# Designing a nanobody against a DUF4102 domain-containing protein

The target, from Methylobacterium: MSLLNPTAALARAVAGVAAQGFVVVARNTRGDSVYLKPDGCTYALRISNHARTPKQRKNHPDAITSLVIRASTGPAQVDALVETALRNFAGERRKREGDRGGKNDEPAVP

The starting nanobody: QVQLVESGGGLVQAEGSLRLSCLVSGDIVGLFRMGWYRQAPGKQREFVARILLFGDTEYADSVRGRFTISKDNSKKTLYLQMGSLQPEDTAVYYCRLAWGRDYWGQGTQVTVSS

Folding the sequences together gives this model.
Amino acid sequence: MSLLNPTAALARAVAGVAAQGFVVVARNTRGDSVYLKPDGCTYALRISNHARTPKQRKNHPDAITSLVIRASTGPAQVDALVETALRNFAGERRKREGDRGGKNDEPAVP
Amino acid sequence: QVQLVESGGGLVQAEGSLRLSCLVSGDIVGLFRMGWYRQAPGKQREFVARILLFGDTEYADSVRGRFTISKDNSKKTLYLQMGSLQPEDTAVYYCRLAWGRDYWGQGTQVTVSS
């Protein structure tokens, strides 16, 4: 398979994440940074052609992981990167929910 | 942690149908690299069906056209619709998720009588 240019690789990656039930919640003006959330989740996964800047961190503090695709990339490699990004997001989400969750696991008395 | 719980197995007559479910719990954000395997007594565990990142499906030749894998992301559930069942489909059916390591359910018994 031919390599996808970075714009096409980004589009494929966004589609792969969306296929898992994430929805796009934000894009930058150029459209080359995309933020997605699973249903009911306060945390976002960022996918972009560029490294995250301090301004982007300030504007999107809920983005807890990032997939950056700068180079032309084959479709199979994009899919592998997406799978890795989804696993990383799940792990980072678990860490933050575990810390915030504080084990409020005492049973509620009816 | 991730846990997989299969259900929907049972005894069915030849040419009958069953739908298996695999409920996924724990820290997941998608239903991909998931599939169904089966193991008949005295045989090696064999691939049945899997679902890919974009929702495309792959099937073993022995079940193509008779079985359908599907998913419901909102319910965190993977399904296997089994039609035109034959005695050779008798096996324990396992749900698998391959996220860095293999996760397997406990299995659900499917028995197809003549």
């Amino acid at each position: 398979m031919s390599l996808l240019n970075p714009t096409a690789a980004l589009a494929r990656a966004v589609a792969g994440v969306a296929a898992q039930g994430f929805v796009v919640v934000a894009r930058n003006t150029r459209g080359d940074s995309v933020y997605l959330k699973p249903d009911g989740c306060t945390y976002a996964l960022r996918i972009s052609n560029h490294a995250r800047t301090p301004k982007q961190r300030k504007n999107h503090p809920d983005a807890i992981t990032s997939l950056v695709i700068r180079a032309s990339t084959g479709p199979a490699q994009v899919d592998a990167l997406v799978e890795t990004a989804l696993r990383n997001f799940a792990g980072e989400r678990r860490k933050r929910e575990g810390d915030r969750g504080g084990k409020n696991d005492e049973p509620a008395v009816p | 942690q991730v846990q997989l719980v299969e259900s929907g197995g049972g005894l069915v007559q030849a040419e009958g149908s069953l739908r298996l479910s695999c409920l996924v719990s724990g820290d997941i954000v998608g239903l991909f690299r998931m599939g169904w395997y089966r193991q008949a007594p005295g045989k090696q565990r064999e691939f049945v069906a899997r679902i890919l990142l974009f929702g495309d499906t792959e099937y073993a030749d022995s079940v193509r056209g008779r079985f359908t894998i599907s998913k419901d992301n909102s319910k965190k559930t993977l399904y296997l619709q089994m039609g035109s069942l034959q005695p050779e489909d008798t096996a324990v059916y396992y749900c698998r998720l391959a996220w860095g390591r293999d996760y397997w359910g406990q299995g659900t018994q499917v028995t197809v009588s003549s």

The site is mostly helical, combining target residues Arg12 to Phe22 with a stretch from Asp79 to Arg94. All three of the binder's recognition loops, CDR1, CDR2 and CDR3, reach it. Numbering is sequential along each chain and follows no antibody scheme. Nothing here is measured in a lab: every structure and outcome is a computed prediction.

## CDR2 and its neighbours

Would you expect Ile28→Val in CDR1, together with Gly55→Asn in CDR2, to help the starting binder engage the target?

Result: Yes, it should help in the prediction, and this design becomes the running best. Neither original residue makes steady contact. Val28 now grazes target Arg93, and Asn55 hydrogen-bonds to the backbone of target Ala19, while the binder's framework Asn73 loses its bond there. This design alone cannot divide the credit.

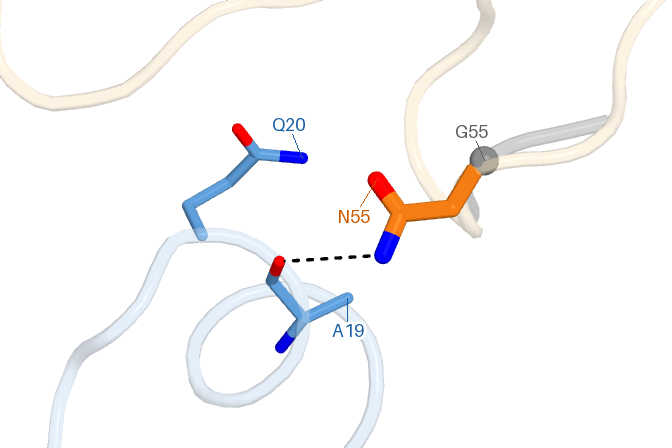
Gly55→Asn near target Ala19 and Gln20, with the old side chain gray, the new one orange and target residues blue. These views use one predicted model apiece and draw its polar contacts as dashes; the description keeps to bonds found in a majority of the models.

How would Phe54→Leu change the binder's engagement?

Result: It greatly strengthens predicted engagement, and Leu54 joins the running best. Leucine keeps phenylalanine's packing against target Arg12, Ala15 and Gly16 but no longer reaches Asp79. Elsewhere, binder Trp99 gains packing on target Leu86, and binder Leu53 loses packing on Gln20. A smaller, flexible hydrocarbon may fit this shallow helical surface better than a rigid ring.

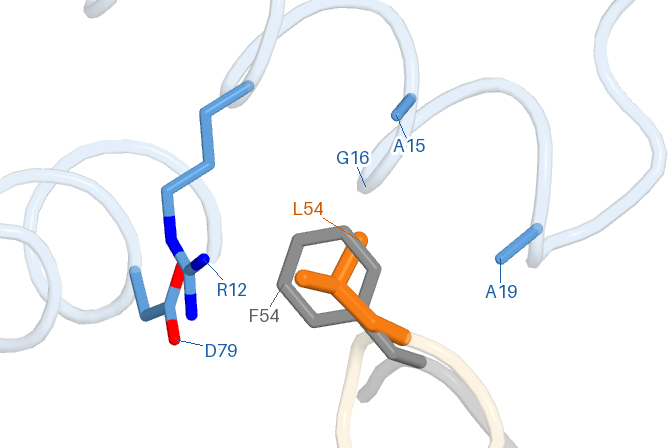
Phe54→Leu beside target Arg12, Ala15, Gly16 and Asp79.

Does Leu53→Pro strengthen the binder's hold?

Result: No, predicted binding gets much weaker. Leu53 spans both parts of the site, packing against target Gly16, Asp79 and Val82 while its backbone hydrogen-bonds to Gln20. Proline keeps only the Asp79 contact, probably because its ring has little reach and constrains the backbone.

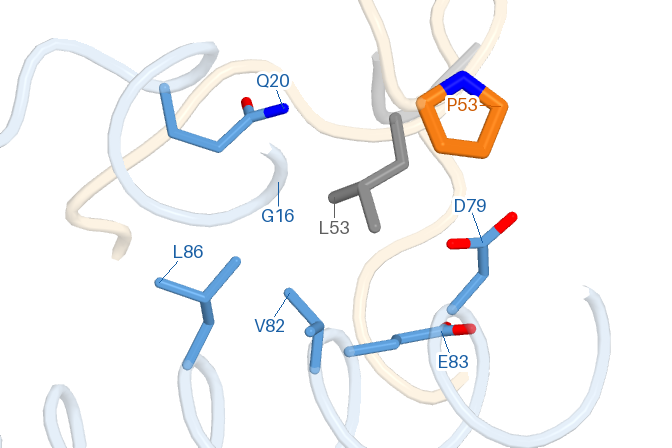
Leu53→Pro among target Gly16, Gln20, Asp79 and Val82.

Does pairing Leu54→Phe with Asn55→Gly weaken or strengthen binding?

Result: It weakens predicted binding sharply. In the running best, Leu54 lies against target Arg12, Ala15 and Gly16, and Asn55 only brushes Ala19. With both original residues restored, no reliable pose emerges, consistent with the earlier preference for leucine.

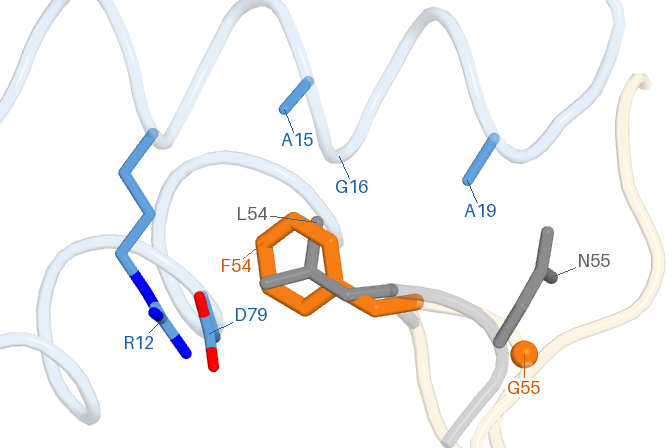
Leu54→Phe and Asn55→Gly near target Arg12, Ala15, Gly16 and Ala19.

## CDR1 and CDR2 around target Gln20

True or false: with Leu31→Ile and Leu53→His, the binder no longer binds as well as the running best.

Result: True, it is predicted to bind far less well. Both leucines hydrogen-bond to target Gln20 through their backbones, and the new design cannot be placed with confidence. Isoleucine branches close to the backbone and histidine brings a polar ring, so either could be responsible.

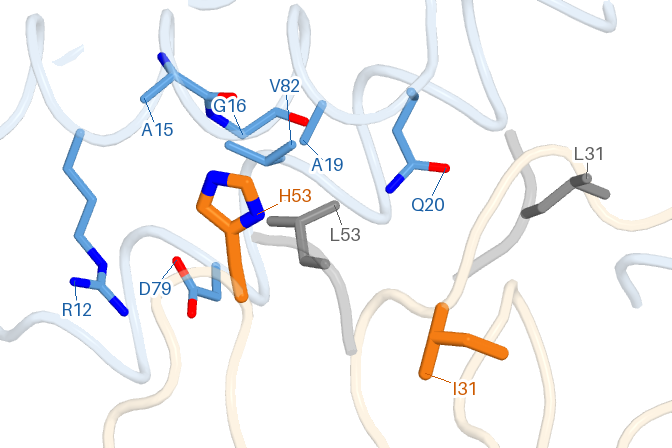
Leu53→His and Leu31→Ile near target Gly16, Gln20, Asp79 and Val82.

Could Gly30→Asn with Leu53→Phe weaken the interaction?

Result: Yes, the predicted interaction is much weaker. Gly30 only skims target Gln20, whereas Leu53 fits against Gly16, Asp79 and Val82. Both substitutions add bulk, but without a trustworthy pose we cannot locate the problem.

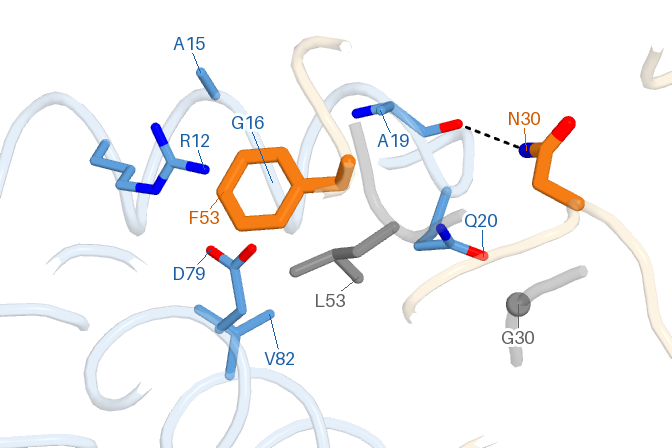
Leu53→Phe and Gly30→Asn near target Gly16, Gln20, Asp79 and Val82.

Would you expect Leu53→Val to help?

Result: No, it is predicted to hinder engagement severely, leaving no dependable pose. Valine is hydrophobic too, but shorter, and may be unable to bridge target Gly16 and Val82. Shape seems to matter alongside hydrophobicity.

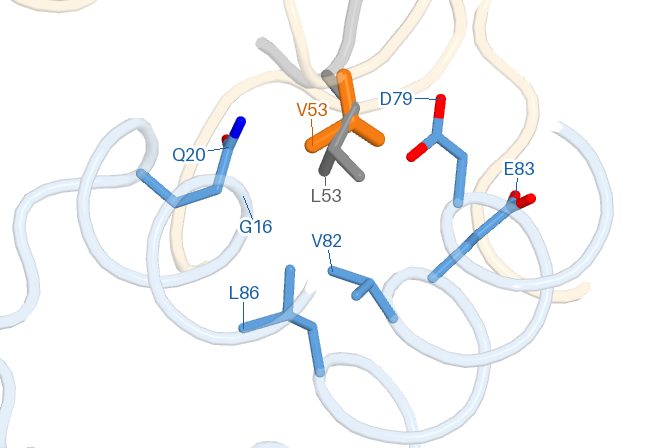
Leu53→Val among target Gly16, Gln20, Asp79 and Val82.

## CDR1 against the target's helices

How would Gly30→Arg change engagement?

Result: It greatly weakens predicted engagement. Arginine packs against target Gln20, which glycine only skims, but the binder shifts. Despite new contacts elsewhere, it loses Asp27's salt bridge to target Arg94, Val29's packing on Leu86 and Leu31's backbone bond to Gln20. The original pose may have little room for a side chain here.

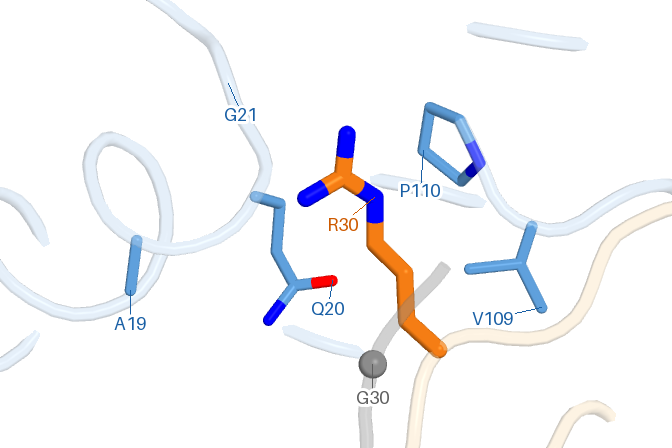
Gly30→Arg near target Ala19, Gln20 and Gly21, with the old binder laid onto the new pose.

Does Phe32→Ala strengthen the binder's hold?

Result: No, modelled binding gets far weaker, and no convincing pose remains. This CDR1 ring packs against target Gln20, Glu83 and Leu86, linking both parts of the site. Alanine's methyl group presumably leaves that space unfilled.

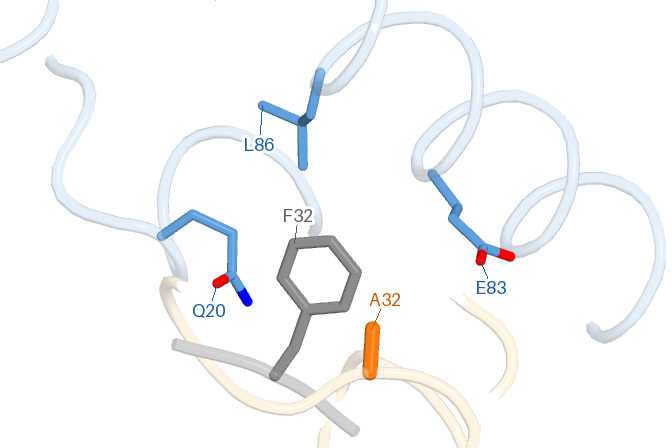
Phe32→Ala beside target Gln20, Glu83 and Leu86.

Does Val28→Ile with Gly30→Phe weaken or strengthen binding?

Result: It weakens predicted binding greatly. Ile28 loses valine's light touch on target Arg93. Phe30 packs against target Gln20, Phe22, Leu86 and Ala90, while binder Val29 loses Leu86. The ring may intrude on Val29's patch, although the two substitutions are not separated. Extra contact need not mean a better fit.

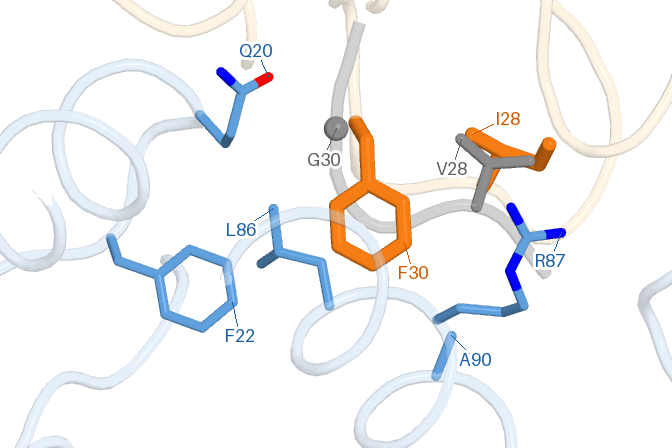
Gly30→Phe and Val28→Ile near target Gln20, Phe22, Leu86 and Ala90.

True or false: with Val29→Asn, the binder no longer binds as well as the running best.

Result: True, it is expected to bind much less well. Val29 nestles against target Phe22, Leu86, Phe89 and Ala90. Asparagine merely grazes Gln20 and Leu86, and binder Leu31 loses its bond to Gln20. This hydrophobic patch probably offers a polar amide little in exchange for shedding water.

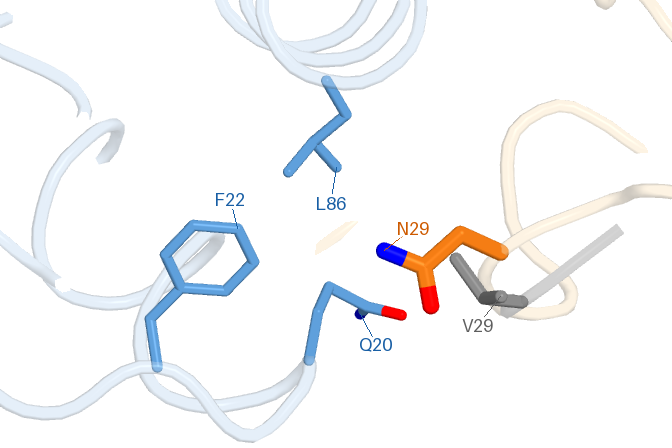
Val29→Asn near target Gln20, Phe22 and Leu86, with the old binder laid onto the new pose.

## The edge of CDR3

Could Gly100→Leu weaken the interaction?

Result: Yes, the prediction is plainly weaker. Leucine packs against target Arg87, which glycine scarcely reaches, so the contacts do not explain the decline. The loop may need glycine's backbone freedom.

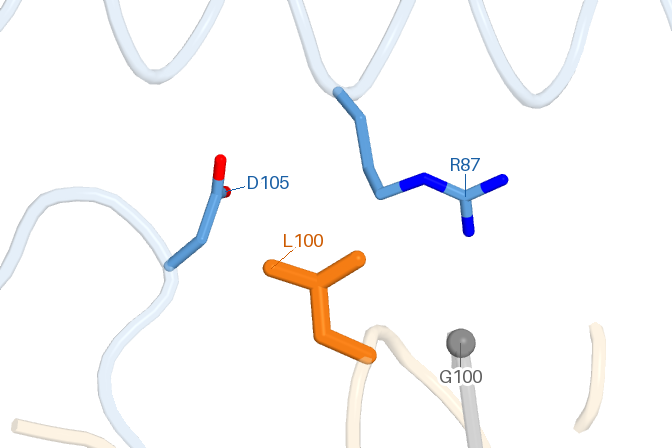
Gly100→Leu near target Arg87 and Asp105.

## The anchors of CDR1

Would you expect Leu31→Glu to help?

Result: No, it should hinder predicted engagement badly, with no credible pose. Leu31 bonds to target Gln20 through its backbone, which glutamate could also do, so that contact does not explain the loss. The leucine side chain may support the loop's shape.

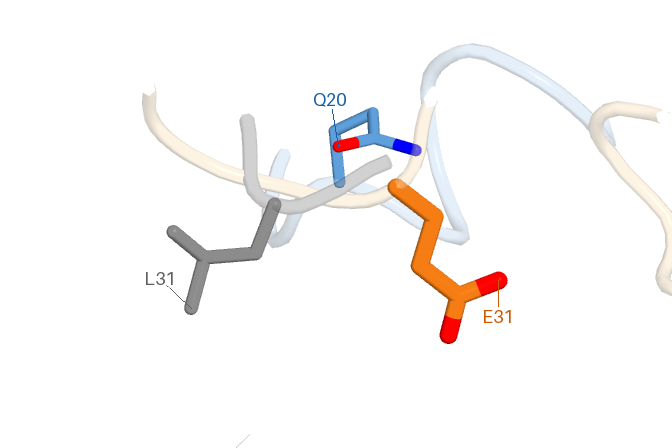
Leu31→Glu beside target Gln20.

How would Asp27→Ile with Phe32→Tyr change engagement?

Result: It weakens modelled engagement sharply. Asp27 packs against target Ala90 and Arg94 and forms a salt bridge with the latter. In a shifted pose, uncharged Ile27 only brushes target Pro107 and Ala108. Tyr32 retains phenylalanine's partners, Gln20, Glu83 and Leu86. The lost salt bridge is a plausible cause, but tyrosine's added hydroxyl could also contribute.

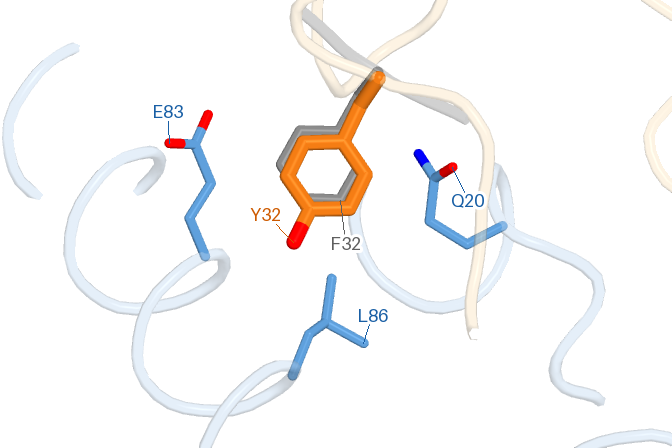
Phe32→Tyr beside target Gln20, Glu83 and Leu86.

## The tip of CDR2

Does Asn55→Gly on its own strengthen the binder's hold?

Result: No, predicted binding gets much weaker. Asparagine's slight contact with target Ala19 disappears, as does binder Leu31's bond to Gln20. Asn55 thus matters in its own right, and more than its contact suggests, perhaps by steadying the loop.

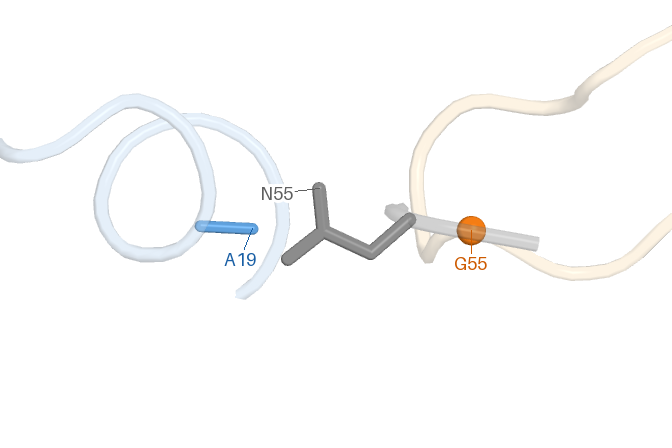
Asn55→Gly beside target Ala19.

Does Leu53→Asn weaken or strengthen binding?

Result: It weakens computed binding greatly, and the pose is uncertain. Asparagine roughly resembles leucine in shape, but its polar amide is probably a poor replacement for hydrocarbon against target Gly16 and Val82.

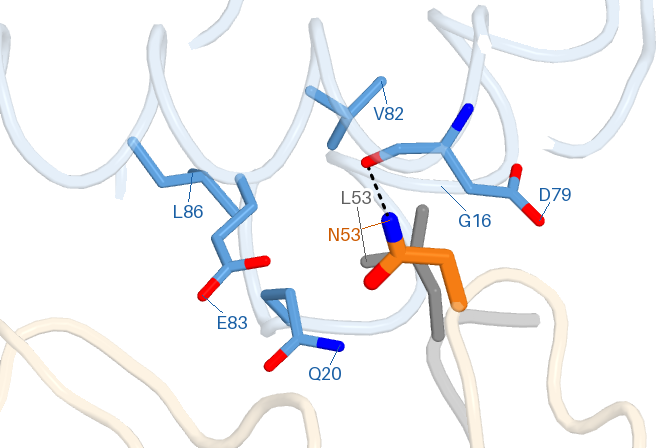
Leu53→Asn among target Gly16, Gln20, Asp79 and Val82.

## CDR3 beside target Arg87

True or false: with Ala98→Asp, the binder no longer binds as well as the running best.

Result: False, it is predicted to bind better, and Asp98 is kept. Ala98 has no steady contact, whereas Asp98 hydrogen-bonds through its backbone to target Arg87. Binder Val29 loses its packing on Leu86. A negative charge may suit this arginine-rich stretch, though no salt bridge from Asp98 appears.

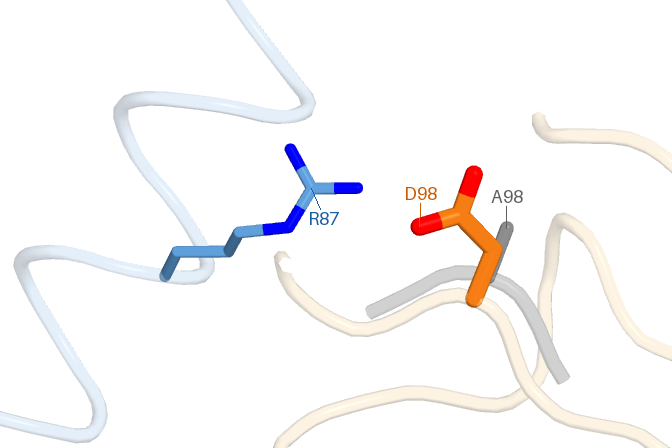
Ala98→Asp beside target Arg87.

## What this target wants

The best design overall carries Ile28→Val, Phe54→Leu, Gly55→Asn and Ala98→Asp. Its modelled interface is confident, and it is predicted to bind far better than the start.

Its sequence: QVQLVESGGGLVQAEGSLRLSCLVSGDVVGLFRMGWYRQAPGKQREFVARILLLNDTEYADSVRGRFTISKDNSKKTLYLQMGSLQPEDTAVYYCRLDWGRDYWGQGTQVTVSS

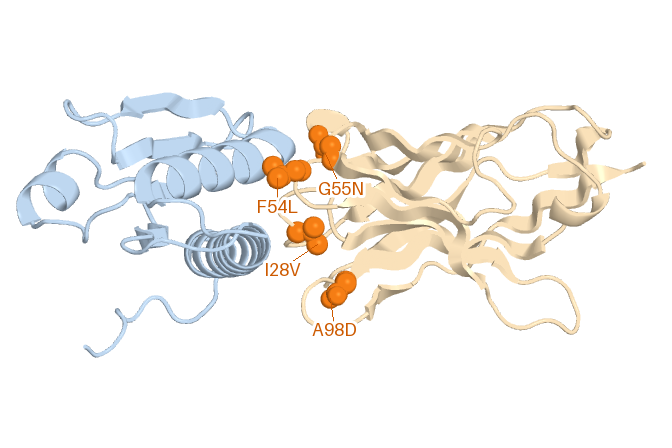
The final complex, with the target pale blue, the binder pale orange and side chains that differ from the start as orange spheres.

The predictions favor a closely fitted hydrophobic centre. The binder needs a small nonpolar side chain, Val29, against target Phe22, Phe89 and Ala90, and an aromatic ring, Phe32, over Gln20, Glu83 and Leu86. Binder Leu53 bridges target Gly16 and Val82, while Leu54 covers Arg12, Ala15 and Gly16. Binder Trp99 packs against target Arg87 and Ala90, though it is never substituted.

Around that centre, the favored design pairs binder Asp27 with target Arg94, binder Arg33 with Glu83, and binder Asp98 with Arg87. Target Gln20 takes hydrogen bonds from the backbones of binder Leu31 and Leu53, and framework Lys71 and Asn73 bond to the backbone of target Ala19.

The predictions argue against replacing binder Leu53, making position 29 polar, charging position 31, shrinking Phe32 or adding bulk at Gly30 and Gly100. They also favor keeping Asn55, however little of the target it touches.